Redesigning a nanobody against a Bradyrhizobium DUF6894 protein

The target is a DUF6894 domain-containing protein from Bradyrhizobium, or possibly one domain of it.

Target sequence: MTRYHFWIVDHDRALDAIGRPVGDRDQALVHAKRLAIDLAESGQEYLGKGYAVVVLDDAGIEIHRESIDTAEKSG

Starting nanobody sequence: EVQLVESGGGLVQPGRSLTLSCAASGFTVSSYLMGWYRQAPGKQRELVAAIGNDATIYADSVKGRFTISRDNAKNSIYLQMNSLRPEDTALYYCAAAGFPNFSPRYWGQGTQVTVSS

A model of the two together, with the target as the first chain:
């Protein structure tokens, strides 16, 4: 069963794991965007620092990335 | 020169424990997403556990039984494997992921864990 994991990252580091793993790739992409938007709207803690939400599959491969700094603009 | 060297594998009976170690050189483990992966014969390599700056994640199949940890002073990561089962039999790899993306970039040679009666 494939699980998708979500990480808050900066340029160089995986900082924190967020959300619950999901088993559907399309849902993971949608969820990553929602997480990035939520983090951008939670205050200035995550803005302007190059943070992103990264999706890793169960082989550890980064399959998707949502920039936090641009999340509200892509809507 | 980047190197990852795994150790601690072996043959054990079901229900027993092992600790795997991974010593890194050429980079600082705290600066990378470090992980343990495993590959059983005829299967794809799968994530077992990963450790980032402030968080850890685990595959569903090992959660509650395995613990990843990091010792920055020894530039090493570990995998404590408890309540081992025959399906945990695999070649276990240490891996490091970082810039430009978080797919694993550096891999060790692997250490074999065999769980059998």
């Amino acid at each position: 069963m494939t699980r998708y994991h979500f990480w808050i990252v900066d340029h160089d580091r995986a900082l924190d794991a967020i959300g619950r793993p999901v088993g559907d790739r399309d849902q993971a992409l949608v969820h990553a965007k929602r997480l990035a938007i939520d983090l951008a709207e939670s205050g200035q803690e995550y803005l302007g620092k190059g943070y992103a939400v990264v999706v890793l599959d169960d082989a550890g491969i980064e399959i998707h990335r949502e920039s936090i700094d641009t999340a509200e603009k892509s809507g | 020169e980047v190197q990852l060297v795994e150790s601690g594998g072996g043959l054990v009976q079901p229900g027993r424990s092992l600790t795997l170690s991974c010593a890194a050189s050429g980079f600082t483990v705290s600066s990378y997403l470090m992980g343990w992966y495993r590959q059983a014969p005829g299967k794809q390599r799968e994530l077992v556990a990963a450790i980032g700056n402030d968080a850890t994640i685990y595959a569903d199949s090992v959660k509650g039984r395995f613990t990843i940890s990091r010792d920055n002073a020894k530039n090493s990561i570990y995998l404590q494997m408890n309540s081992l089962r025959p399906e945990d039999t695999a070649l276990y790899y240490c891996a490091a992921a970082g810039f430009p993306n978080f797919s694993p970039r550096y891999w060790g040679q692997g250490t074999q864990v065999t769980v059998s009666s």

The site spans strands carrying target Arg3, His5, Trp7, Val9, Ala14, Val54 and Leu56, along with acidic loops around Asp12 and from Asp58 to Glu62. Numbering is sequential along each chain and follows no antibody scheme.

Each mutant is compared with the baseline, the best design so far. All structures here, and all gains, losses and neutral effects, are computed estimates rather than measurements.

Problem. In the binder's CDR3 loop, Phe102 lies against target Val9, Asp12, Arg13, Ala14 and Val54, and its backbone hydrogen-bonds to Glu62. What follows from changing phenylalanine 102 to leucine?

Solution. The mutant ranks about the same, so the baseline stays. Leucine keeps the backbone bond and trades target Arg13 for Trp7, while binder Asn101 settles against Glu62. This largely hydrophobic patch apparently does not require an aromatic ring.

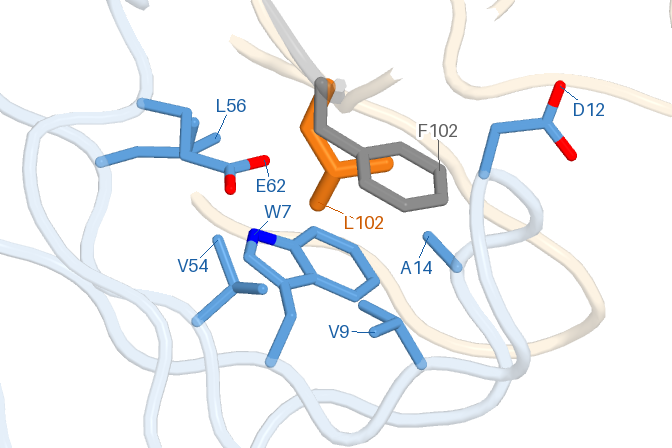
Phenylalanine 102 to leucine, with the old side chain gray, the new one orange and target residues, including Trp7, Val9 and Val54, blue. These views use one predicted model apiece and draw its polar contacts as dashes; the text follows the consensus of the predictions, so the two can differ.

Problem. Binder Ala55, in CDR2, touches target Trp7, Asp16 and Ala17. How does alanine 55 to asparagine fare?

Solution. It ranks worse. No reliable pose emerges, but a larger polar group may fit poorly where a methyl sits.

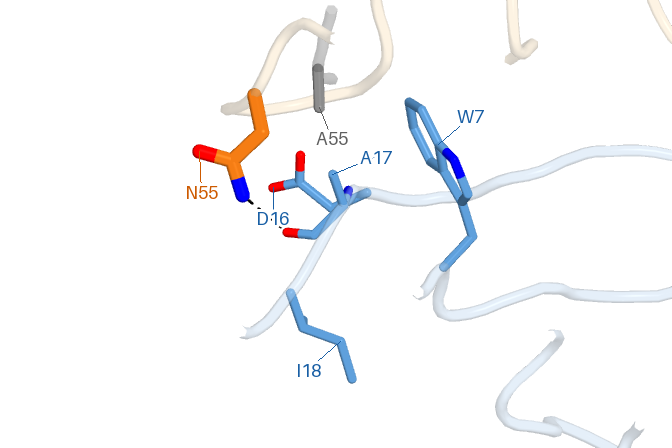
Alanine 55 to asparagine, with target Trp7, Asp16 and Ala17.

Problem. Binder Leu33, in CDR1, rests on target Trp7 and Ala14. What does leucine 33 to tyrosine do?

Solution. The mutant is predicted to bind far more weakly. Its placement is uncertain, though a long, rigid ring with a polar tip could crowd this nonpolar contact.

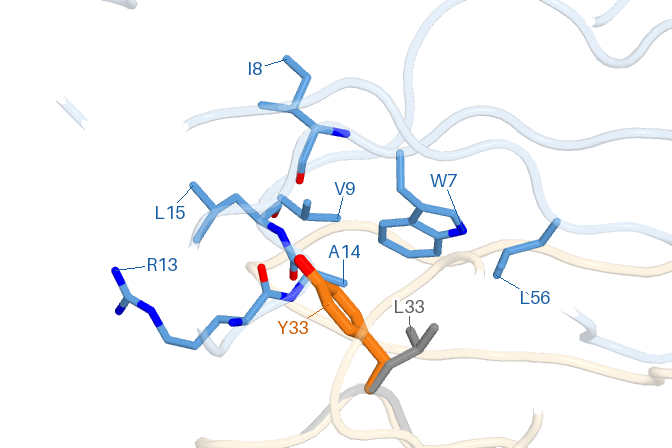
Leucine 33 to tyrosine, overlaid on the baseline pose, with target Trp7, Ala14 and Leu56.

Problem. Binder Asn101, in CDR3, only grazes target Glu62 and Arg65. What is the effect of asparagine 101 to histidine?

Solution. The change is computed to be unfavorable, and it yields no dependable pose. Such faint original contacts do not explain the loss.

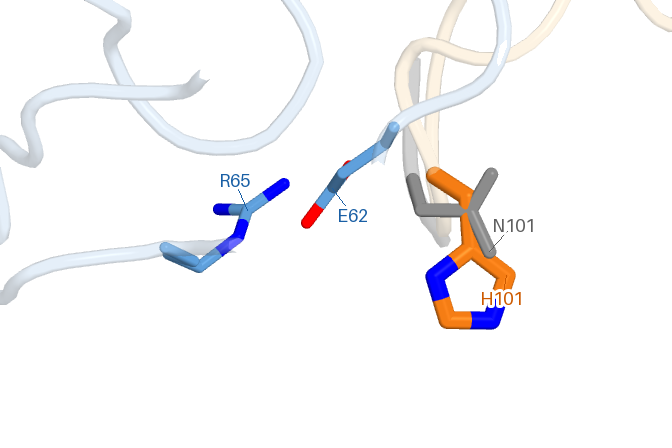
Asparagine 101 to histidine, with target Glu62 and Arg65.

Problem. Binder Ile57, in CDR2, leans on target His5 and Trp7. How does isoleucine 57 to asparagine compare?

Solution. The modelled interface deteriorates. The new contacts are unclear, but asparagine plausibly covers these rings less well than a beta-branched side chain bearing a methyl group.

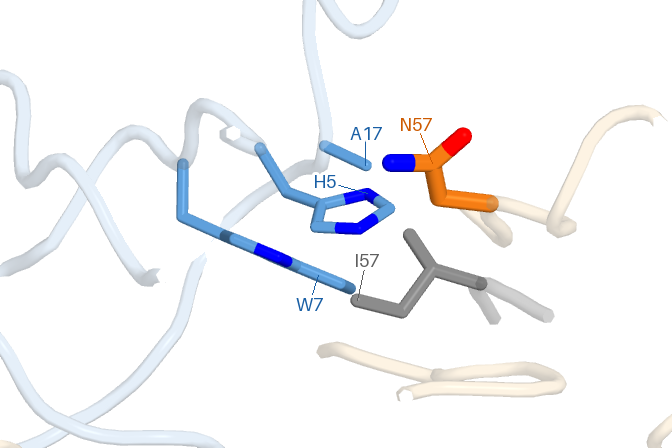
Isoleucine 57 to asparagine, with target His5, Trp7 and Ala17.

Problem. Binder Tyr58, in CDR2, scarcely reaches target His5. What happens on trimming tyrosine 58 to alanine?

Solution. The mutation is predicted to be tolerated, with no clear gain, and is not kept. Alanine makes no lasting target contact, and the ring seems to contribute little.

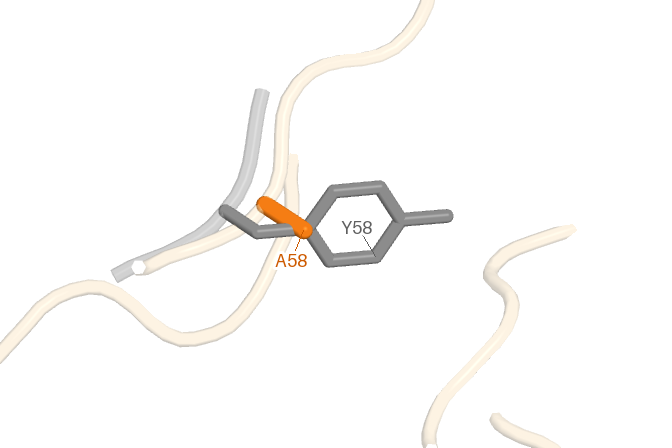
Tyrosine 58 to alanine, with no target residue near enough to draw.

Problem. Back at the binder's contact with target Trp7 and Ala14, what comes of leucine 33 to phenylalanine?

Solution. It ranks worse, with no trustworthy pose. Since phenylalanine lacks tyrosine's hydroxyl and still loses ground, the ring itself is probably part of the difficulty.

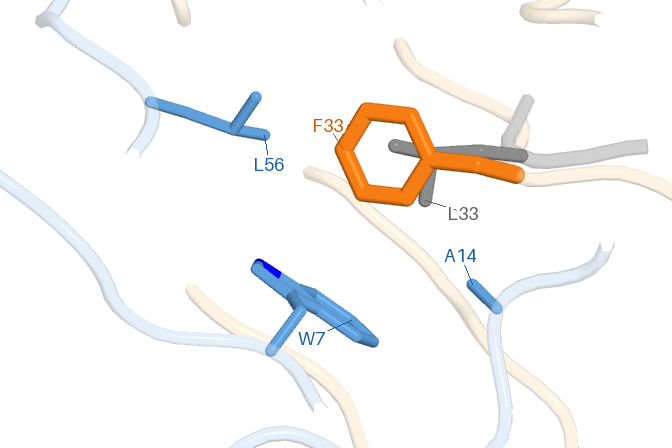
Leucine 33 to phenylalanine, with target Trp7, Ala14 and Leu56.

Problem. Binder Leu33 touches target Trp7 and Ala14, and Asp54 in CDR2 shares a backbone hydrogen bond with target Leu15. In CDR3, Gly98 brushes target Asp12, and Pro104 brushes Gly60 and Ile61. What results from combining leucine 33 to tryptophan, aspartate 54 to valine, glycine 98 to lysine and proline 104 to glutamate?

Solution. The combination is predicted to be severely damaging and cannot be placed reliably. Another ring at position 33 is a reasonable suspect, but no mutation is isolated here.

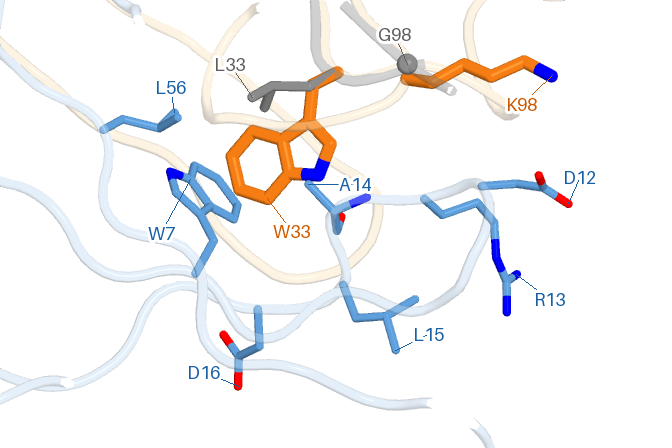
Leucine 33 to tryptophan and glycine 98 to lysine, overlaid on the baseline pose, with target Trp7, Asp12 and Ala14.

Problem. Binder Ser31, in CDR1, skims target Asp12 and Arg13. How does serine 31 to tryptophan turn out?

Solution. Weaker binding is predicted, and the pose is unresolved. The slight original contacts offer no explanation, although the bulky indole may be hard to accommodate.

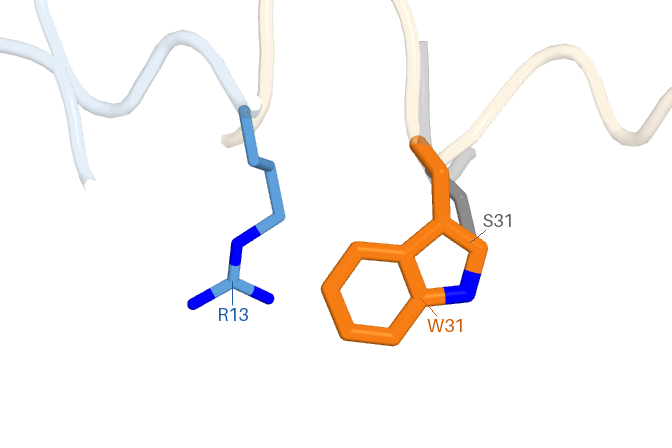
Serine 31 to tryptophan, with target Arg13.

Problem. Binder Leu33 and Ile57 meet target Trp7, Asp54 bonds to the backbone of target Leu15, and Ser103 in CDR3 touches target Ile61 and bonds to the Glu62 backbone. What about leucine 33 to valine, aspartate 54 to glycine, isoleucine 57 to leucine and serine 103 to aspartate together?

Solution. This mutant ranks worse and has no settled pose. Aspartate near target Glu62 could be repelled, or packing around Trp7 could loosen, but the effects cannot be separated.

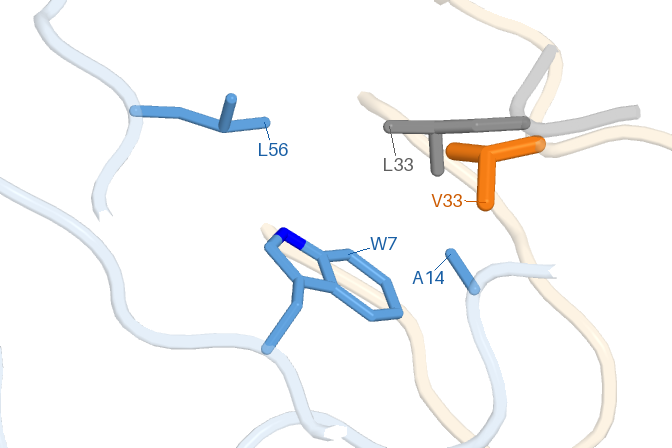
Leucine 33 to valine, overlaid on the baseline pose, with target Trp7, Ala14 and Leu56.

Problem. Binder Ala59, in CDR2, has no persistent contact with the target. What does alanine 59 to glycine do?

Solution. The modelled interface improves, and this mutant becomes the baseline. Glycine makes no steady contact either, but binder Leu47 now packs against target His5 and Asp58, and binder Phe99 against His11. The benefit is presumably indirect, perhaps from backbone freedom that lets the nanobody settle differently.

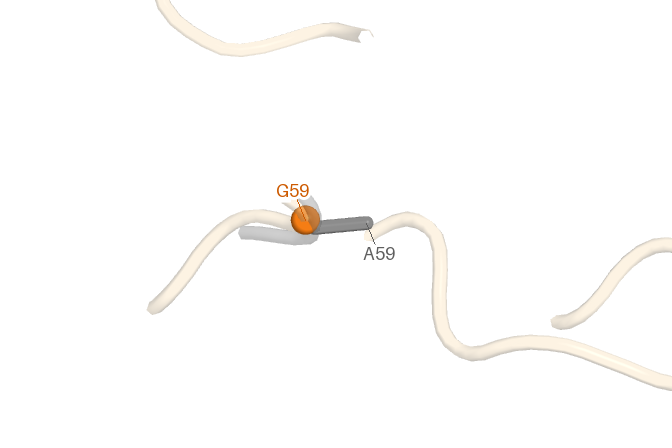
Alanine 59 to glycine, with no target residue near enough to draw.

Problem. Binder Ile57 touches target His5 and Trp7, Gly98 has no steady partner, and Pro100 grazes target Arg65. Binder Phe102 covers target Val9, Asp12, Arg13 and Ala14 and bonds to Glu62. How do isoleucine 57 to threonine, glycine 98 to threonine, proline 100 to arginine and phenylalanine 102 to leucine fare together?

Solution. The set is predicted to be advantageous, and all four mutations enter the baseline. Thr57 keeps both ring contacts and adds a hydrogen bond to target His5. The Arg100 backbone bonds to target Arg65, while Thr98 finds no steady partner. Leu102 retains the Glu62 bond and sits among target Trp7, Val9, Val54 and Leu56. Elsewhere, binder Asn53 gains contacts with target Arg13 and Ala14, while Leu33, Tyr37 and Leu47 lose some packing. The new hydrogen bonds may help, but no single mutation can be credited, and Leu102 alone is neutral in the starting design.

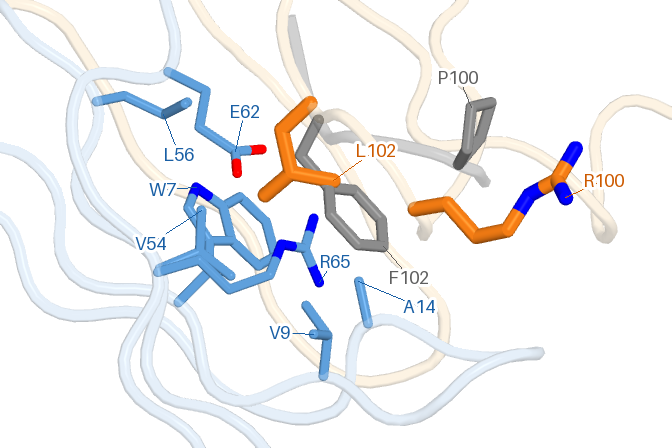
Phenylalanine 102 to leucine and proline 100 to arginine, with target Trp7, Val54, Glu62 and Arg65.

Problem. Binder Ala55 now rests only on target Asp16. How does alanine 55 to asparagine fare in this setting?

Solution. It is again computed to be unfavorable. Asparagine touches target Ala17 and bonds to its backbone, and binder Leu47 and Ala50 gain packing, but binder Asp54 comes close to target Asp16. Repulsion between these acids may outweigh the gains.

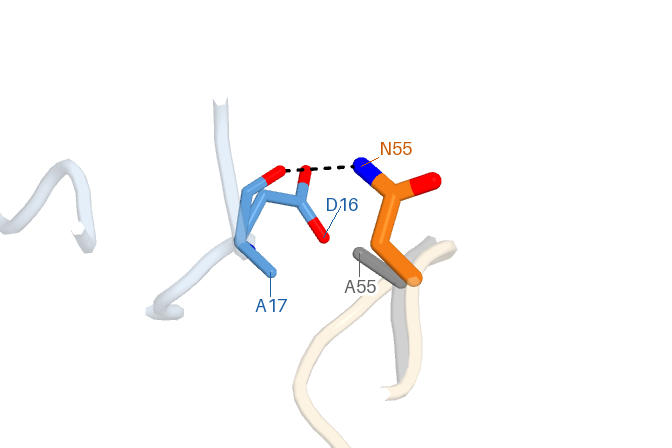
Alanine 55 to asparagine, with the old binder overlaid on the new pose beside target Asp16 and Ala17.

Problem. Binder Asn53, in CDR2, touches target Arg13 and bonds to the Ala14 backbone through both its own backbone and its side chain. What follows from asparagine 53 to histidine?

Solution. The mutant is predicted to bind more weakly. Histidine keeps the Arg13 contact but loses the bonds to Ala14, possibly because its ring is too bulky beside this strand.

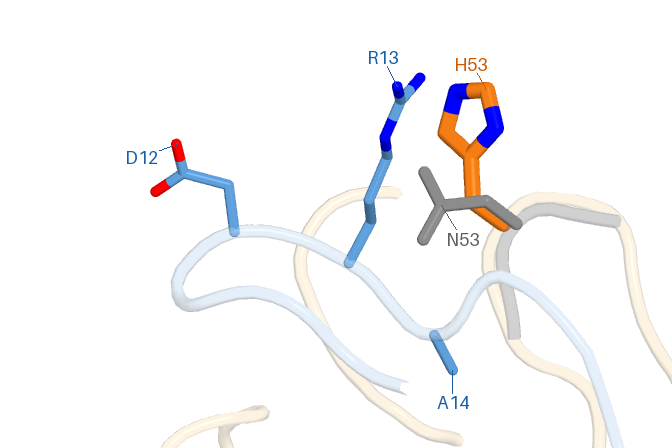
Asparagine 53 to histidine, with target Asp12, Arg13 and Ala14.

Problem. Binder Asn101 still makes only glancing contact with target Glu62 and Arg65. What does asparagine 101 to glycine do?

Solution. It ranks far worse, with no credible pose. Target contacts do not account for this. As histidine is also unfavorable, asparagine may help hold CDR3 in shape.

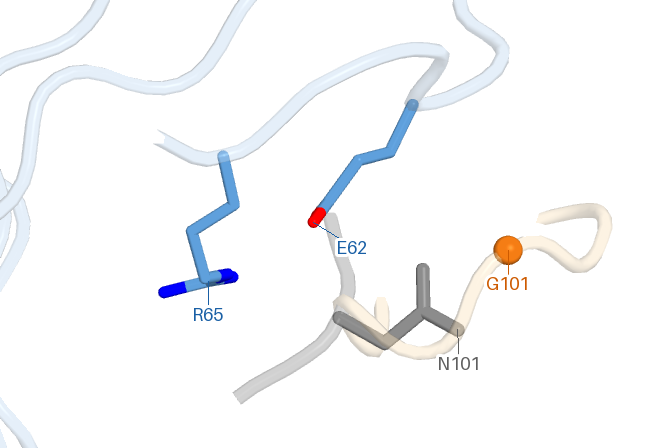
Asparagine 101 to glycine, overlaid on the baseline pose, with target Glu62 and Arg65.

Problem. With binder Asn53 lying against target Arg13 and bonded to Ala14, what is the effect of asparagine 53 to glycine?

Solution. The mutant is predicted to bind more tightly and becomes the baseline. Glycine hardly reaches Ala14, yet binder Tyr37 gains a hydrogen bond to the target Gly60 backbone, Ala50 meets target Trp7, and Thr57 meets target Ala17. Taken with the histidine result, this suggests that less bulk here lets the rest of the binder sit closer.

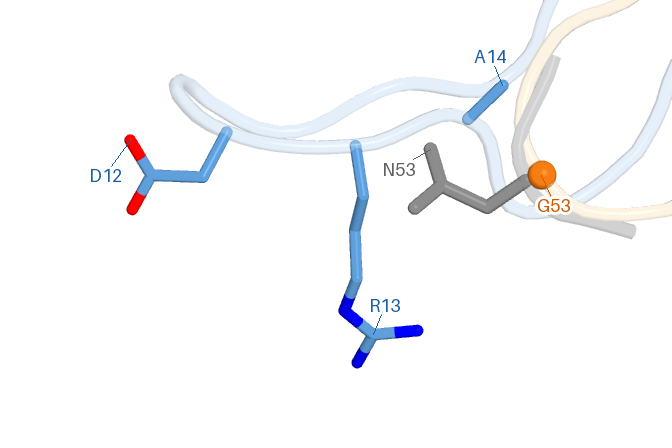
Asparagine 53 to glycine, with target Asp12, Arg13 and Ala14.

Problem. Binder Gly52, in CDR2, lightly brushes target Trp7 and Ala14. How does glycine 52 to asparagine compare?

Solution. The change is computed to be neutral and is not carried forward. Asparagine packs against Ala14 and bonds to its backbone, but binder Ala55 loses target Ala17 and Arg100 loses target His11. The gains and losses seem to cancel.

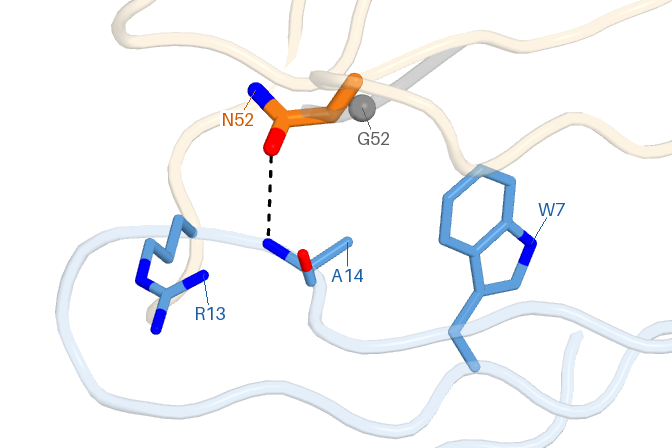
Glycine 52 to asparagine, with target Trp7, Arg13 and Ala14.

The best design overall carries asparagine 53 to glycine, isoleucine 57 to threonine, alanine 59 to glycine, glycine 98 to threonine, proline 100 to arginine and phenylalanine 102 to leucine. It ranks far better than the start, and its interface is predicted with confidence.

Final sequence: EVQLVESGGGLVQPGRSLTLSCAASGFTVSSYLMGWYRQAPGKQRELVAAIGGDATTYGDSVKGRFTISRDNAKNSIYLQMNSLRPEDTALYYCAAATFRNLSPRYWGQGTQVTVSS

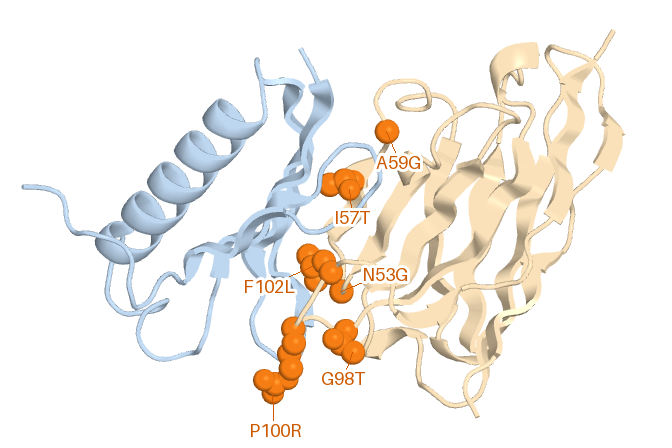
The final complex, with the target pale blue, the binder pale orange and side chains that differ from the start as orange spheres.

The predictions favor a binder that surrounds target Trp7 with compact side chains: leucine at 33, alanine at 50, threonine at 57, which also bonds to target His5, and leucine at 102, which also reaches target Val54 and Leu56. They favor small residues nearby, with glycine at 53 and 59 and alanine at 55.

Around that center, the modelled interface relies on hydrogen bonds involving backbone atoms. Framework Tyr37 and Leu47 hold target Gly60 and Asp58, binder Phe99 and Arg100 hold target Arg65, and binder Leu102 and Ser103 hold target Glu62. Arg100 also bonds to target His11, and an acid at binder position 60 forms a salt bridge with target Arg3.

The predictions disfavor aromatic rings at binder position 33, tryptophan at 31, histidine at 53 and asparagine at 55 or 57. They also favor keeping Asn101, however little of the target it touches.